# Recognizing a DUF937 domain with an antibody Fv

This site on a DUF937 domain-containing protein from Acetobacteraceae poses a mixed chemical problem. An antibody must cover greasy helical side chains while also accommodating carboxylates, amides and the exposed backbone of a terminal loop. No experimental measurements enter here: structures and binding effects alike are computed.

Target: MGLFDQISGMVSSALGGGDAPAGDAPGGDVQAQVMSVLQQHGIDGMSGVMQQFEQSGMGAHVASWIGNGQNLPISADQVQQALGSPVIASIAERFGIDPSTAANLLAQHLPAAVDQATPDAS

Starting Fv: VH: EVQLVESGGGLVQPGGSLRLSCAASGFTFSDAPMSWVRQAPGKGPEWVANIRRDGSRKHYVDSVKGRFTISRDNAKNSLYLQMNSLRAEDTAVYYCARGPNEDGESPYWGQGTLVTVSS VL: DIQMTQSPSSLSASVGDRVTVTCRASEFIRDKLNWYQQKPGKAPKVLIYAASNLQSGVPSRFSGSGSGTDFTLTISSLQPEDFATYYCQQYLFAPLTFGQGTKLEIK

This is the structural model for those sequences.
Amino acid sequence: MGLFDQISGMVSSALGGGDAPAGDAPGGDVQAQVMSVLQQHGIDGMSGVMQQFEQSGMGAHVASWIGNGQNLPISADQVQQALGSPVIASIAERFGIDPSTAANLLAQHLPAAVDQATPDAS
Amino acid sequence: EVQLVESGGGLVQPGGSLRLSCAASGFTFSDAPMSWVRQAPGKGPEWVANIRRDGSRKHYVDSVKGRFTISRDNAKNSLYLQMNSLRAEDTAVYYCARGPNEDGESPYWGQGTLVTVSS
Amino acid sequence: DIQMTQSPSSLSASVGDRVTVTCRASEFIRDKLNWYQQKPGKAPKVLIYAASNLQSGVPSRFSGSGSGTDFTLTISSLQPEDFATYYCQQYLFAPLTFGQGTKLEIK
């Protein structure tokens, strides 16, 4: 289950919907909206996100996400450090959630989302 | 040392099916991600699909999604590509490839097997 | 999708020349790039993996450099057997796209 699927399920629940997306069904509109927000801030795709984390001194975390073995966890503070408060606020605004919730969701799911996009895996 | 031997290619009509096999030896197959790469006559290579070492995740180029299925049998050191609903544009030499590997093992390619889709 | 653009598309050179081929990724790919050599009728052969690592058995006149989005393959003194087509491939994220190729011809 990817980051965008989890966000879609939480947004649906918060707005009175009931279901998380089943199985490998994508959270299509959520995924496109997150990518749109990232692009508006000059962050091009998942590779752009990885670049932000490397530039913020989290190269070891990035390496763990694209390599074999366990993904190093990150905190909401580290997400804010890497992506910046304007990006987090824009994502939060797009989905009608507060910025701390957005940062926590990204911290919880982003390592696995990067890992799942790579051809090699743990 | 490393060997990847593809088989199962041939001539097939549009709409038909083929199953490609790749027998691997000379390395620990269950530790390596595997790919299929194809090359149409006169064209450059095109990555088709990959599968992680434990089969947990598969990726496909858009043109084959829903028609091709990559699979592996680690007990038999074998990689497979099931190709359904074949089209003329699928005509190519299909290569079995080890990797790419994020952790520093070099990729290796087999000799390829020819698939021709023609009426 | 990550687009890989090679330059030049073709080039003529003489034995003994120093040759460079470039590859540009549309997105940041770290060092996740391979270089291949292909001769007519043969499978592509790995020359360089992870941007700069020389594959075992490949002559030391081949070298690779770069990271991020800009990569270079260099042949320091061209030999007759080096006339071939060269491809780069990114492998950070699927689809694992190739460049369009650089055909190296004898002058």

Heavy- and light-chain residues carry the prefixes H: and L:, target residues carry none, and numbering is sequential along each chain. Each variant is made from, and compared with, the best design so far, called the baseline.

## H:Arg57Tyr/H:Asp103Leu/L:Tyr91Leu/L:Leu96Ile

H:Arg57 rests on Gln116 and H:Asp103 hydrogen-bonds to Asn68, while L:Leu96 lies against Pro119, which L:Tyr91 grazes. For this variant, predicted affinity falls sharply, and the baseline stands. No reliable binding arrangement emerges, so contacts cannot explain the loss.

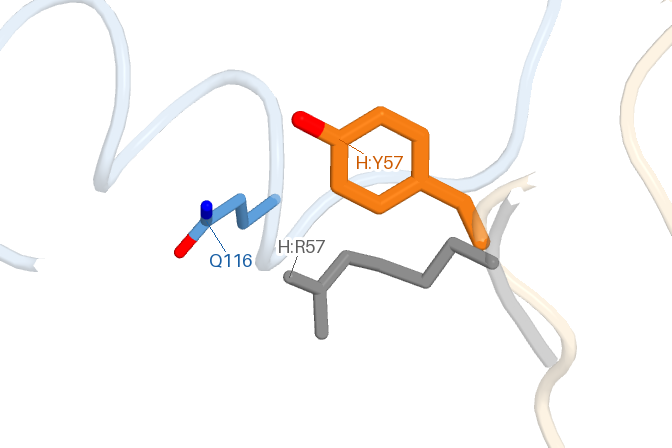
H:Arg57Tyr beside Gln116, with the old side chain gray, the new one orange and the target blue. Throughout, dashed lines are the polar contacts of just the one model drawn; some don't hold up in repeat predictions, and the text doesn't count them.

## H:Pro100Ile/L:Phe28Trp/L:Arg30Lys/L:Lys32Tyr

H:Pro100 brushes Asp120, L:Lys32 brushes Ile66, and L:Phe28 covers Gln51 and Glu54. L:Arg30 pairs with Glu54 and lies along Met50, Val62 and Ile66. With these mutations, the modelled Fv binds more tightly and becomes the baseline.

L:Trp28 extends to Ser47 and Met50, L:Tyr32 meets Ile66, and L:Lys30 keeps the salt bridge. H:Ile100 contacts Ser122 and hydrogen-bonds to it through the backbone. The Fv also shifts, giving H:Arg52 salt bridges to Asp115 and Asp120 while H:Asn50 releases Pro119. Broader packing and charge pairing may both contribute, but no single mutation can be credited.

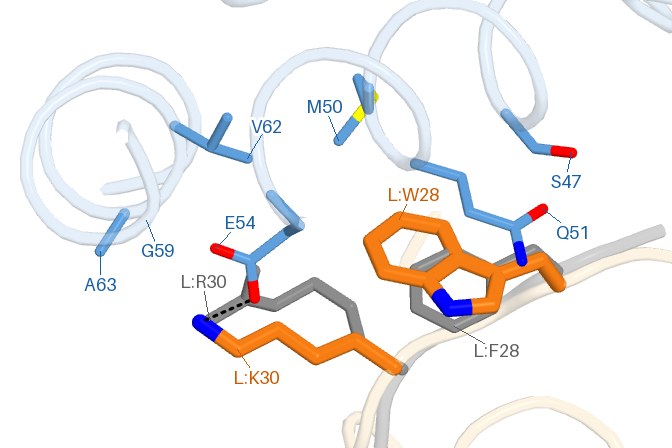
L:Arg30Lys and L:Phe28Trp near Ser47, Met50, Gln51 and Glu54.

## L:Phe93Leu

L:Phe93 sits among Met46, Ser47, Met50, Ala117 and Thr118. For predicted binding, L:Phe93Leu is beneficial, and it is carried forward. Leucine keeps these contacts except Thr118. Neighboring L:Ala94 gains a backbone-to-backbone hydrogen bond with Ala117, and L:Leu96 settles on Pro119, although H:Glu102 loses a bond to Gly69. The smaller side chain probably fills the methionine-lined patch while letting the backbones approach.

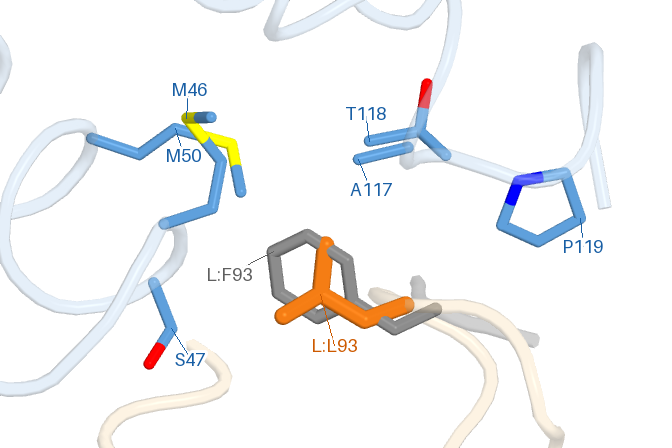
L:Phe93Leu among Met46, Ser47, Met50, Ala117 and Thr118.

## H:Arg52Gln/H:Arg53His/H:Gly99Asp/L:Leu93Phe

H:Arg52 pairs with Asp120, H:Arg53 leans on Asn68, H:Gly99 skims Ala121, and L:Leu93 occupies the methionine patch. The Fv bearing these mutations is expected to engage the target far less tightly, and is set aside.

H:Gln52 hydrogen-bonds to Asn68 and Ser122 but cannot form a salt bridge. H:His53 hardly reaches Asn68, H:Asp99 finds no steady partner, and L:Phe93 regains Thr118. H:Arg57 and H:His59 release Gln116. Removing positive charge and adding negative charge near an acidic loop plausibly compounds the return to phenylalanine.

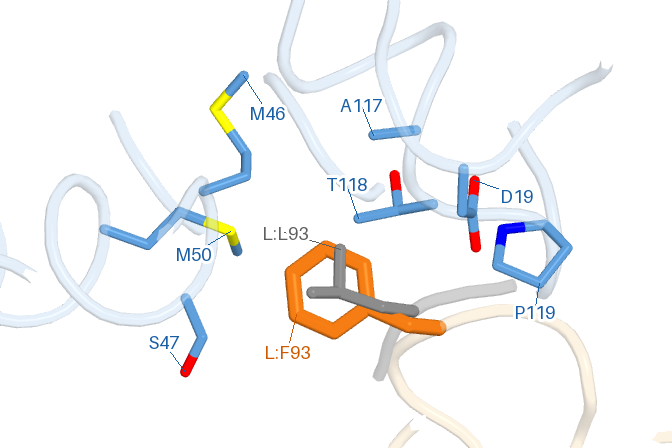
L:Leu93Phe beside Met46, Met50, Ala117 and Thr118.

## H:Ser106Gly

H:Ser106 has no steady target contact. Benchmarked against the baseline, H:Ser106Gly ranks about equally for predicted binding and is not adopted. Glycine makes no steady contact either, consistent with a position outside the interface.

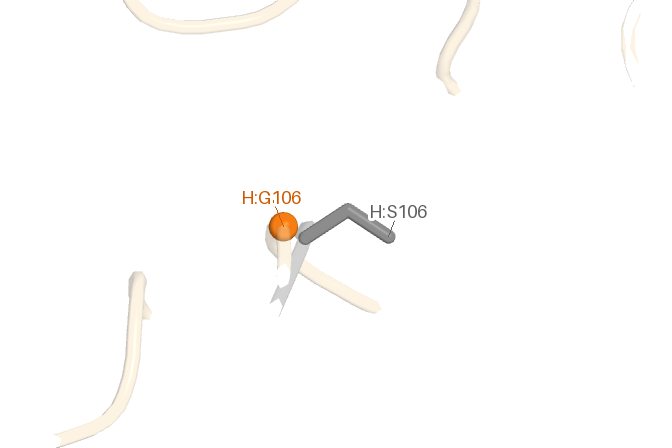
H:Ser106Gly, with no target residue near enough to draw.

## H:Arg57Ser/H:Glu102Leu/L:Trp28Lys/L:Leu93Asn

H:Arg57 now pairs with Asp115, and H:Glu102 bonds to the Asn68 backbone. L:Trp28 and L:Leu93 both cover Met50 and nearby residues. According to the prediction, this variant binds far worse, leaving the baseline unchanged. Its placement is uncertain, but losing a salt bridge and putting polar groups over methionines are plausible costs.

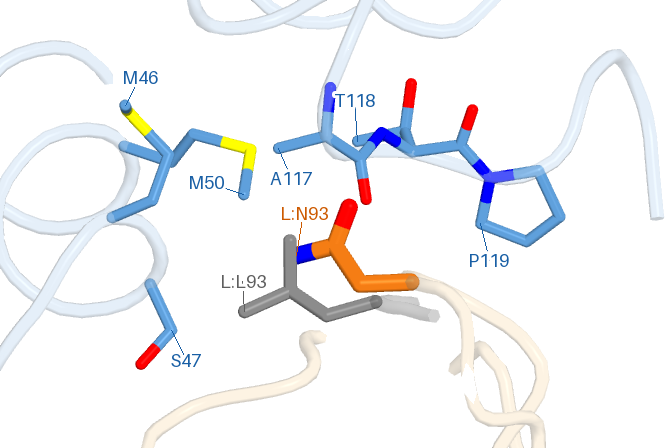
L:Leu93Asn, laid onto the earlier design's pose, near Met46, Met50 and Ala117.

## H:Pro33Met

H:Pro33 contacts Asp120 and Ala121. For H:Pro33Met, computed affinity stays roughly level, and proline is retained. Methionine touches Pro119 and Asp120, apparently trading one small contact for another.

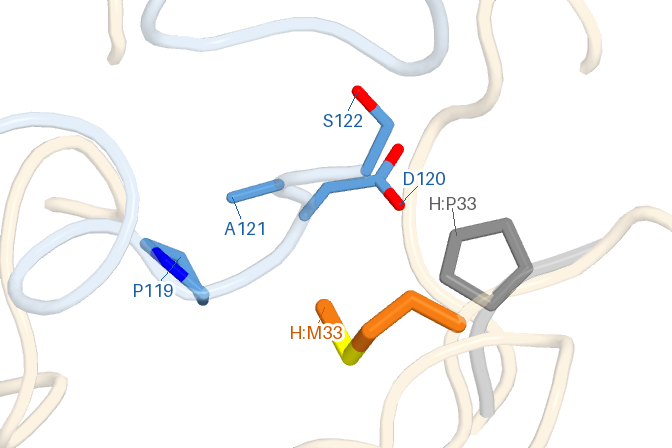
H:Pro33Met beside Pro119, Asp120 and Ala121.

## H:Asn50Thr/H:Arg52His/H:Arg53His/L:Trp28Ser

H:Asn50 grazes Pro119 and Asp120, the arginines engage Asp120 and Asn68, and L:Trp28 spans Met50, Gln51 and Glu54. So mutated, the modelled Fv binds much more loosely and is discarded. No dependable complex is obtained. Histidine is shorter than arginine and mostly neutral, and serine cannot cover what tryptophan does, so several losses may combine.

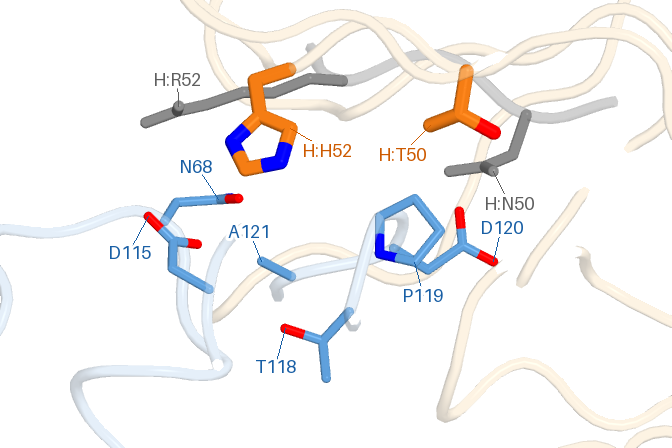
H:Arg52His and H:Asn50Thr near Asp115, Pro119 and Asp120.

## H:Arg57Leu/H:His59Phe/L:Tyr91Lys

H:Arg57 engages Asp115 and Gln116, H:His59 bonds to the Gln116 backbone, and L:Tyr91 rests on Ser122. For predicted binding, the combination is about neutral, and the baseline stays.

H:Leu57 keeps Gln116, H:Phe59 spreads across Gln116, Thr118 and Pro119, and L:Lys91 still meets Ser122. H:Arg52 gains bonds to the backbone of Asp115 and Thr118. These additions seem to offset the lost salt bridge and histidine bond.

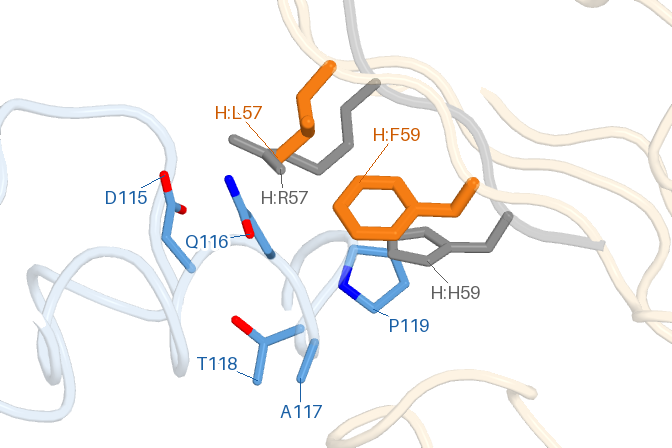
H:His59Phe and H:Arg57Leu beside Asp115, Gln116, Thr118 and Pro119.

## H:Arg53Tyr/H:Ile100Ser/L:Lys30Glu/L:Leu96Ile

H:Arg53 contacts Asn68, H:Ile100 contacts Ser122, and L:Leu96 contacts Pro119, while L:Lys30 pairs with Glu54. The Fv bearing these mutations is expected to engage the target less tightly, and is not kept.

H:Tyr53 and L:Ile96 preserve their contacts, but H:Ser100 scarcely reaches Ser122, and L:Glu30 puts a negative charge beside Glu54. That repulsion is a likely cost, despite a new salt bridge from H:Arg57 to Asp120.

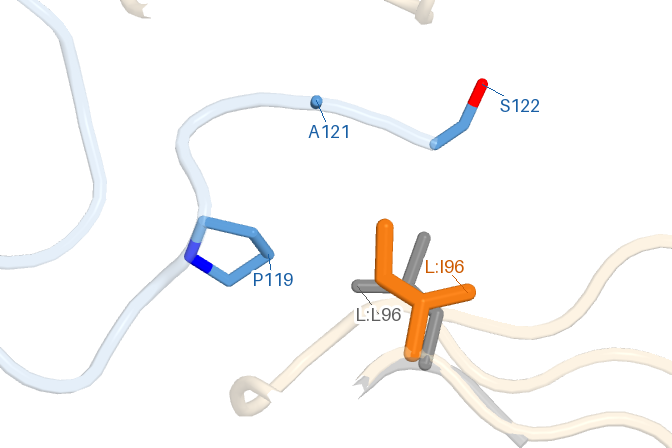
L:Leu96Ile near Pro119, Ala121 and Ser122.

## H:Arg57Lys/H:Ser106Gly/L:Tyr32Leu

H:Arg57 lies against Asp115 and Gln116, H:Ser106 has no steady partner, and L:Tyr32 covers Ile66. Benchmarked against the baseline, this variant ranks higher for predicted binding, and all its mutations carry forward.

H:Lys57 bridges Asp115 and Asp120, bonds to the backbone of Asp115 and Thr118, and still touches Gln116. Its compact ammonium group appears well suited to this cluster of oxygens. L:Leu32 keeps Ile66, L:Tyr91 gains Ala121, and L:Leu92 gains Ser47. H:Gly106 remains out of contact and was neutral alone, so the gain probably comes from one or both of the other mutations.

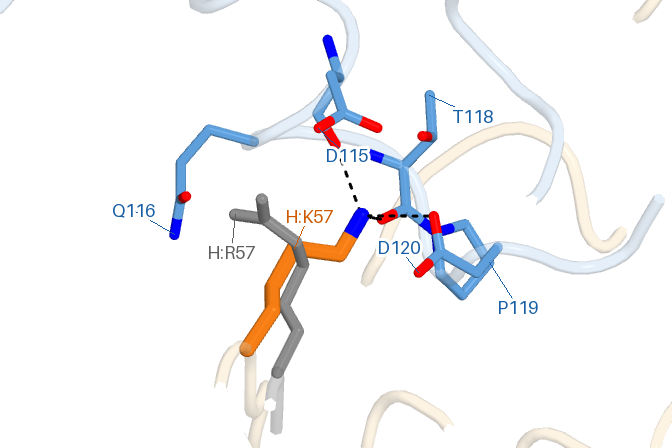
H:Arg57Lys among Asp115, Gln116, Thr118 and Asp120.

## L:Leu96Met

L:Leu96 rests on Pro119. According to the prediction, L:Leu96Met binds much like the baseline, which is retained. Methionine makes the same contact, suggesting that the proline ring accepts either nonpolar shape.

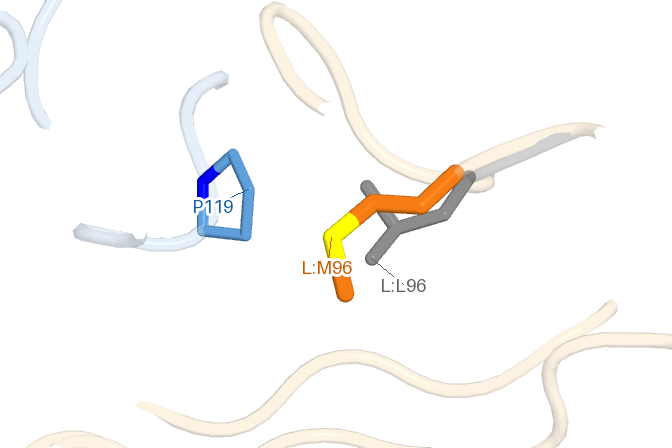
L:Leu96Met against Pro119.

## H:Pro33Leu/H:Lys57Arg/L:Trp28Phe/L:Lys30Arg

H:Pro33 skims the terminal loop and Asn68, H:Lys57 bridges the aspartates, L:Trp28 covers Met50, Gln51 and Glu54, and L:Lys30 pairs with Glu54. For this variant, computed affinity falls steeply, and the baseline stands.

L:Phe28 and L:Arg30 keep those partners, and H:Leu33 remains peripheral. H:Arg57, however, retains only a bond to the Asp115 backbone, while H:Arg52 loses its Asp115 salt bridge and H:His59 its Gln116 bond. Disruption of this network is the likeliest cause, suggesting that equal charge does not make side chains interchangeable.

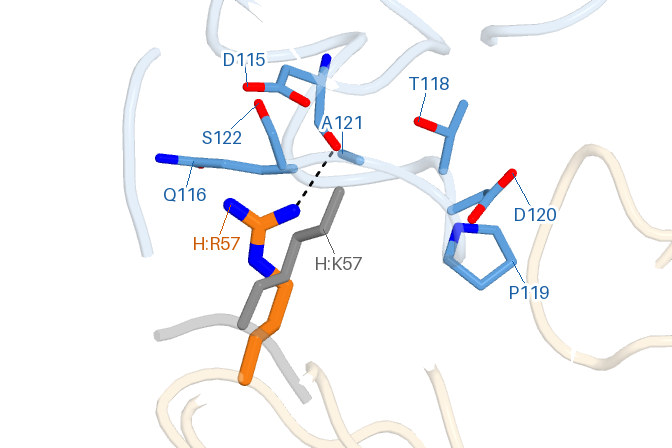
H:Lys57Arg near Asp115, Gln116, Thr118 and Asp120.

## H:Pro33Ser/H:Arg53Asp/L:Trp28Phe

H:Pro33 touches the target only lightly, H:Arg53 leans on Asn68, and L:Trp28 lies across the helix at Met50. With these mutations, the modelled Fv binds more loosely and is not adopted. H:Ser33 stays peripheral and L:Phe28 keeps the same partners, but H:Asp53 loses Asn68. That loss, the reversed charge near an acidic loop, or the smaller ring may be responsible.

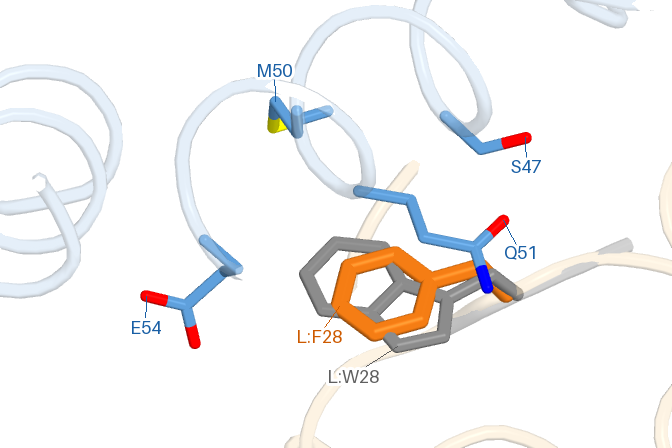
L:Trp28Phe beside Met50, Gln51 and Glu54.

## The resulting design

The best design combines H:Arg57Lys/H:Pro100Ile/H:Ser106Gly/L:Phe28Trp/L:Arg30Lys/L:Lys32Leu/L:Phe93Leu. It is predicted to bind far better than the starting Fv, with a confidently modelled interface.

Final Fv: VH: EVQLVESGGGLVQPGGSLRLSCAASGFTFSDAPMSWVRQAPGKGPEWVANIRRDGSKKHYVDSVKGRFTISRDNAKNSLYLQMNSLRAEDTAVYYCARGINEDGEGPYWGQGTLVTVSS VL: DIQMTQSPSSLSASVGDRVTVTCRASEWIKDLLNWYQQKPGKAPKVLIYAASNLQSGVPSRFSGSGSGTDFTLTISSLQPEDFATYYCQQYLLAPLTFGQGTKLEIK

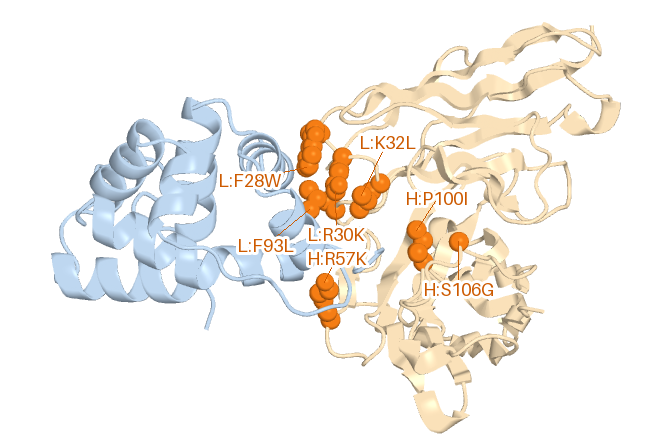
The final complex, with the target pale blue, the Fv pale orange and side chains that differ from the start as orange spheres.

## What the target asks of a binder

On the helical face, the predictions favor nonpolar cover: leucines at L:92 and L:93 around Met50, tryptophan at L:28, and leucine at L:32 against Ile66, with L:Lys30 answering Glu54. Only the preference for leucine over phenylalanine at L:93 rests on an isolated mutation.

Around Asp115 and Asp120, they favor positive groups with suitable geometry, namely H:Arg52 and H:Lys57. Backbone hydrogen bonds from H:His59 and L:Ala94 support these, as does packing by H:Arg53 on Asn68, H:Ile100 on Ser122, and leucine or methionine at L:96 on Pro119. Methionine at H:33 and either serine or glycine at H:106 make little difference.

The predictions argue against acidic residues near the target's carboxylates, small or polar replacements over the methionines, and loss of the charge at H:52, although each warning comes from mutations made in combination.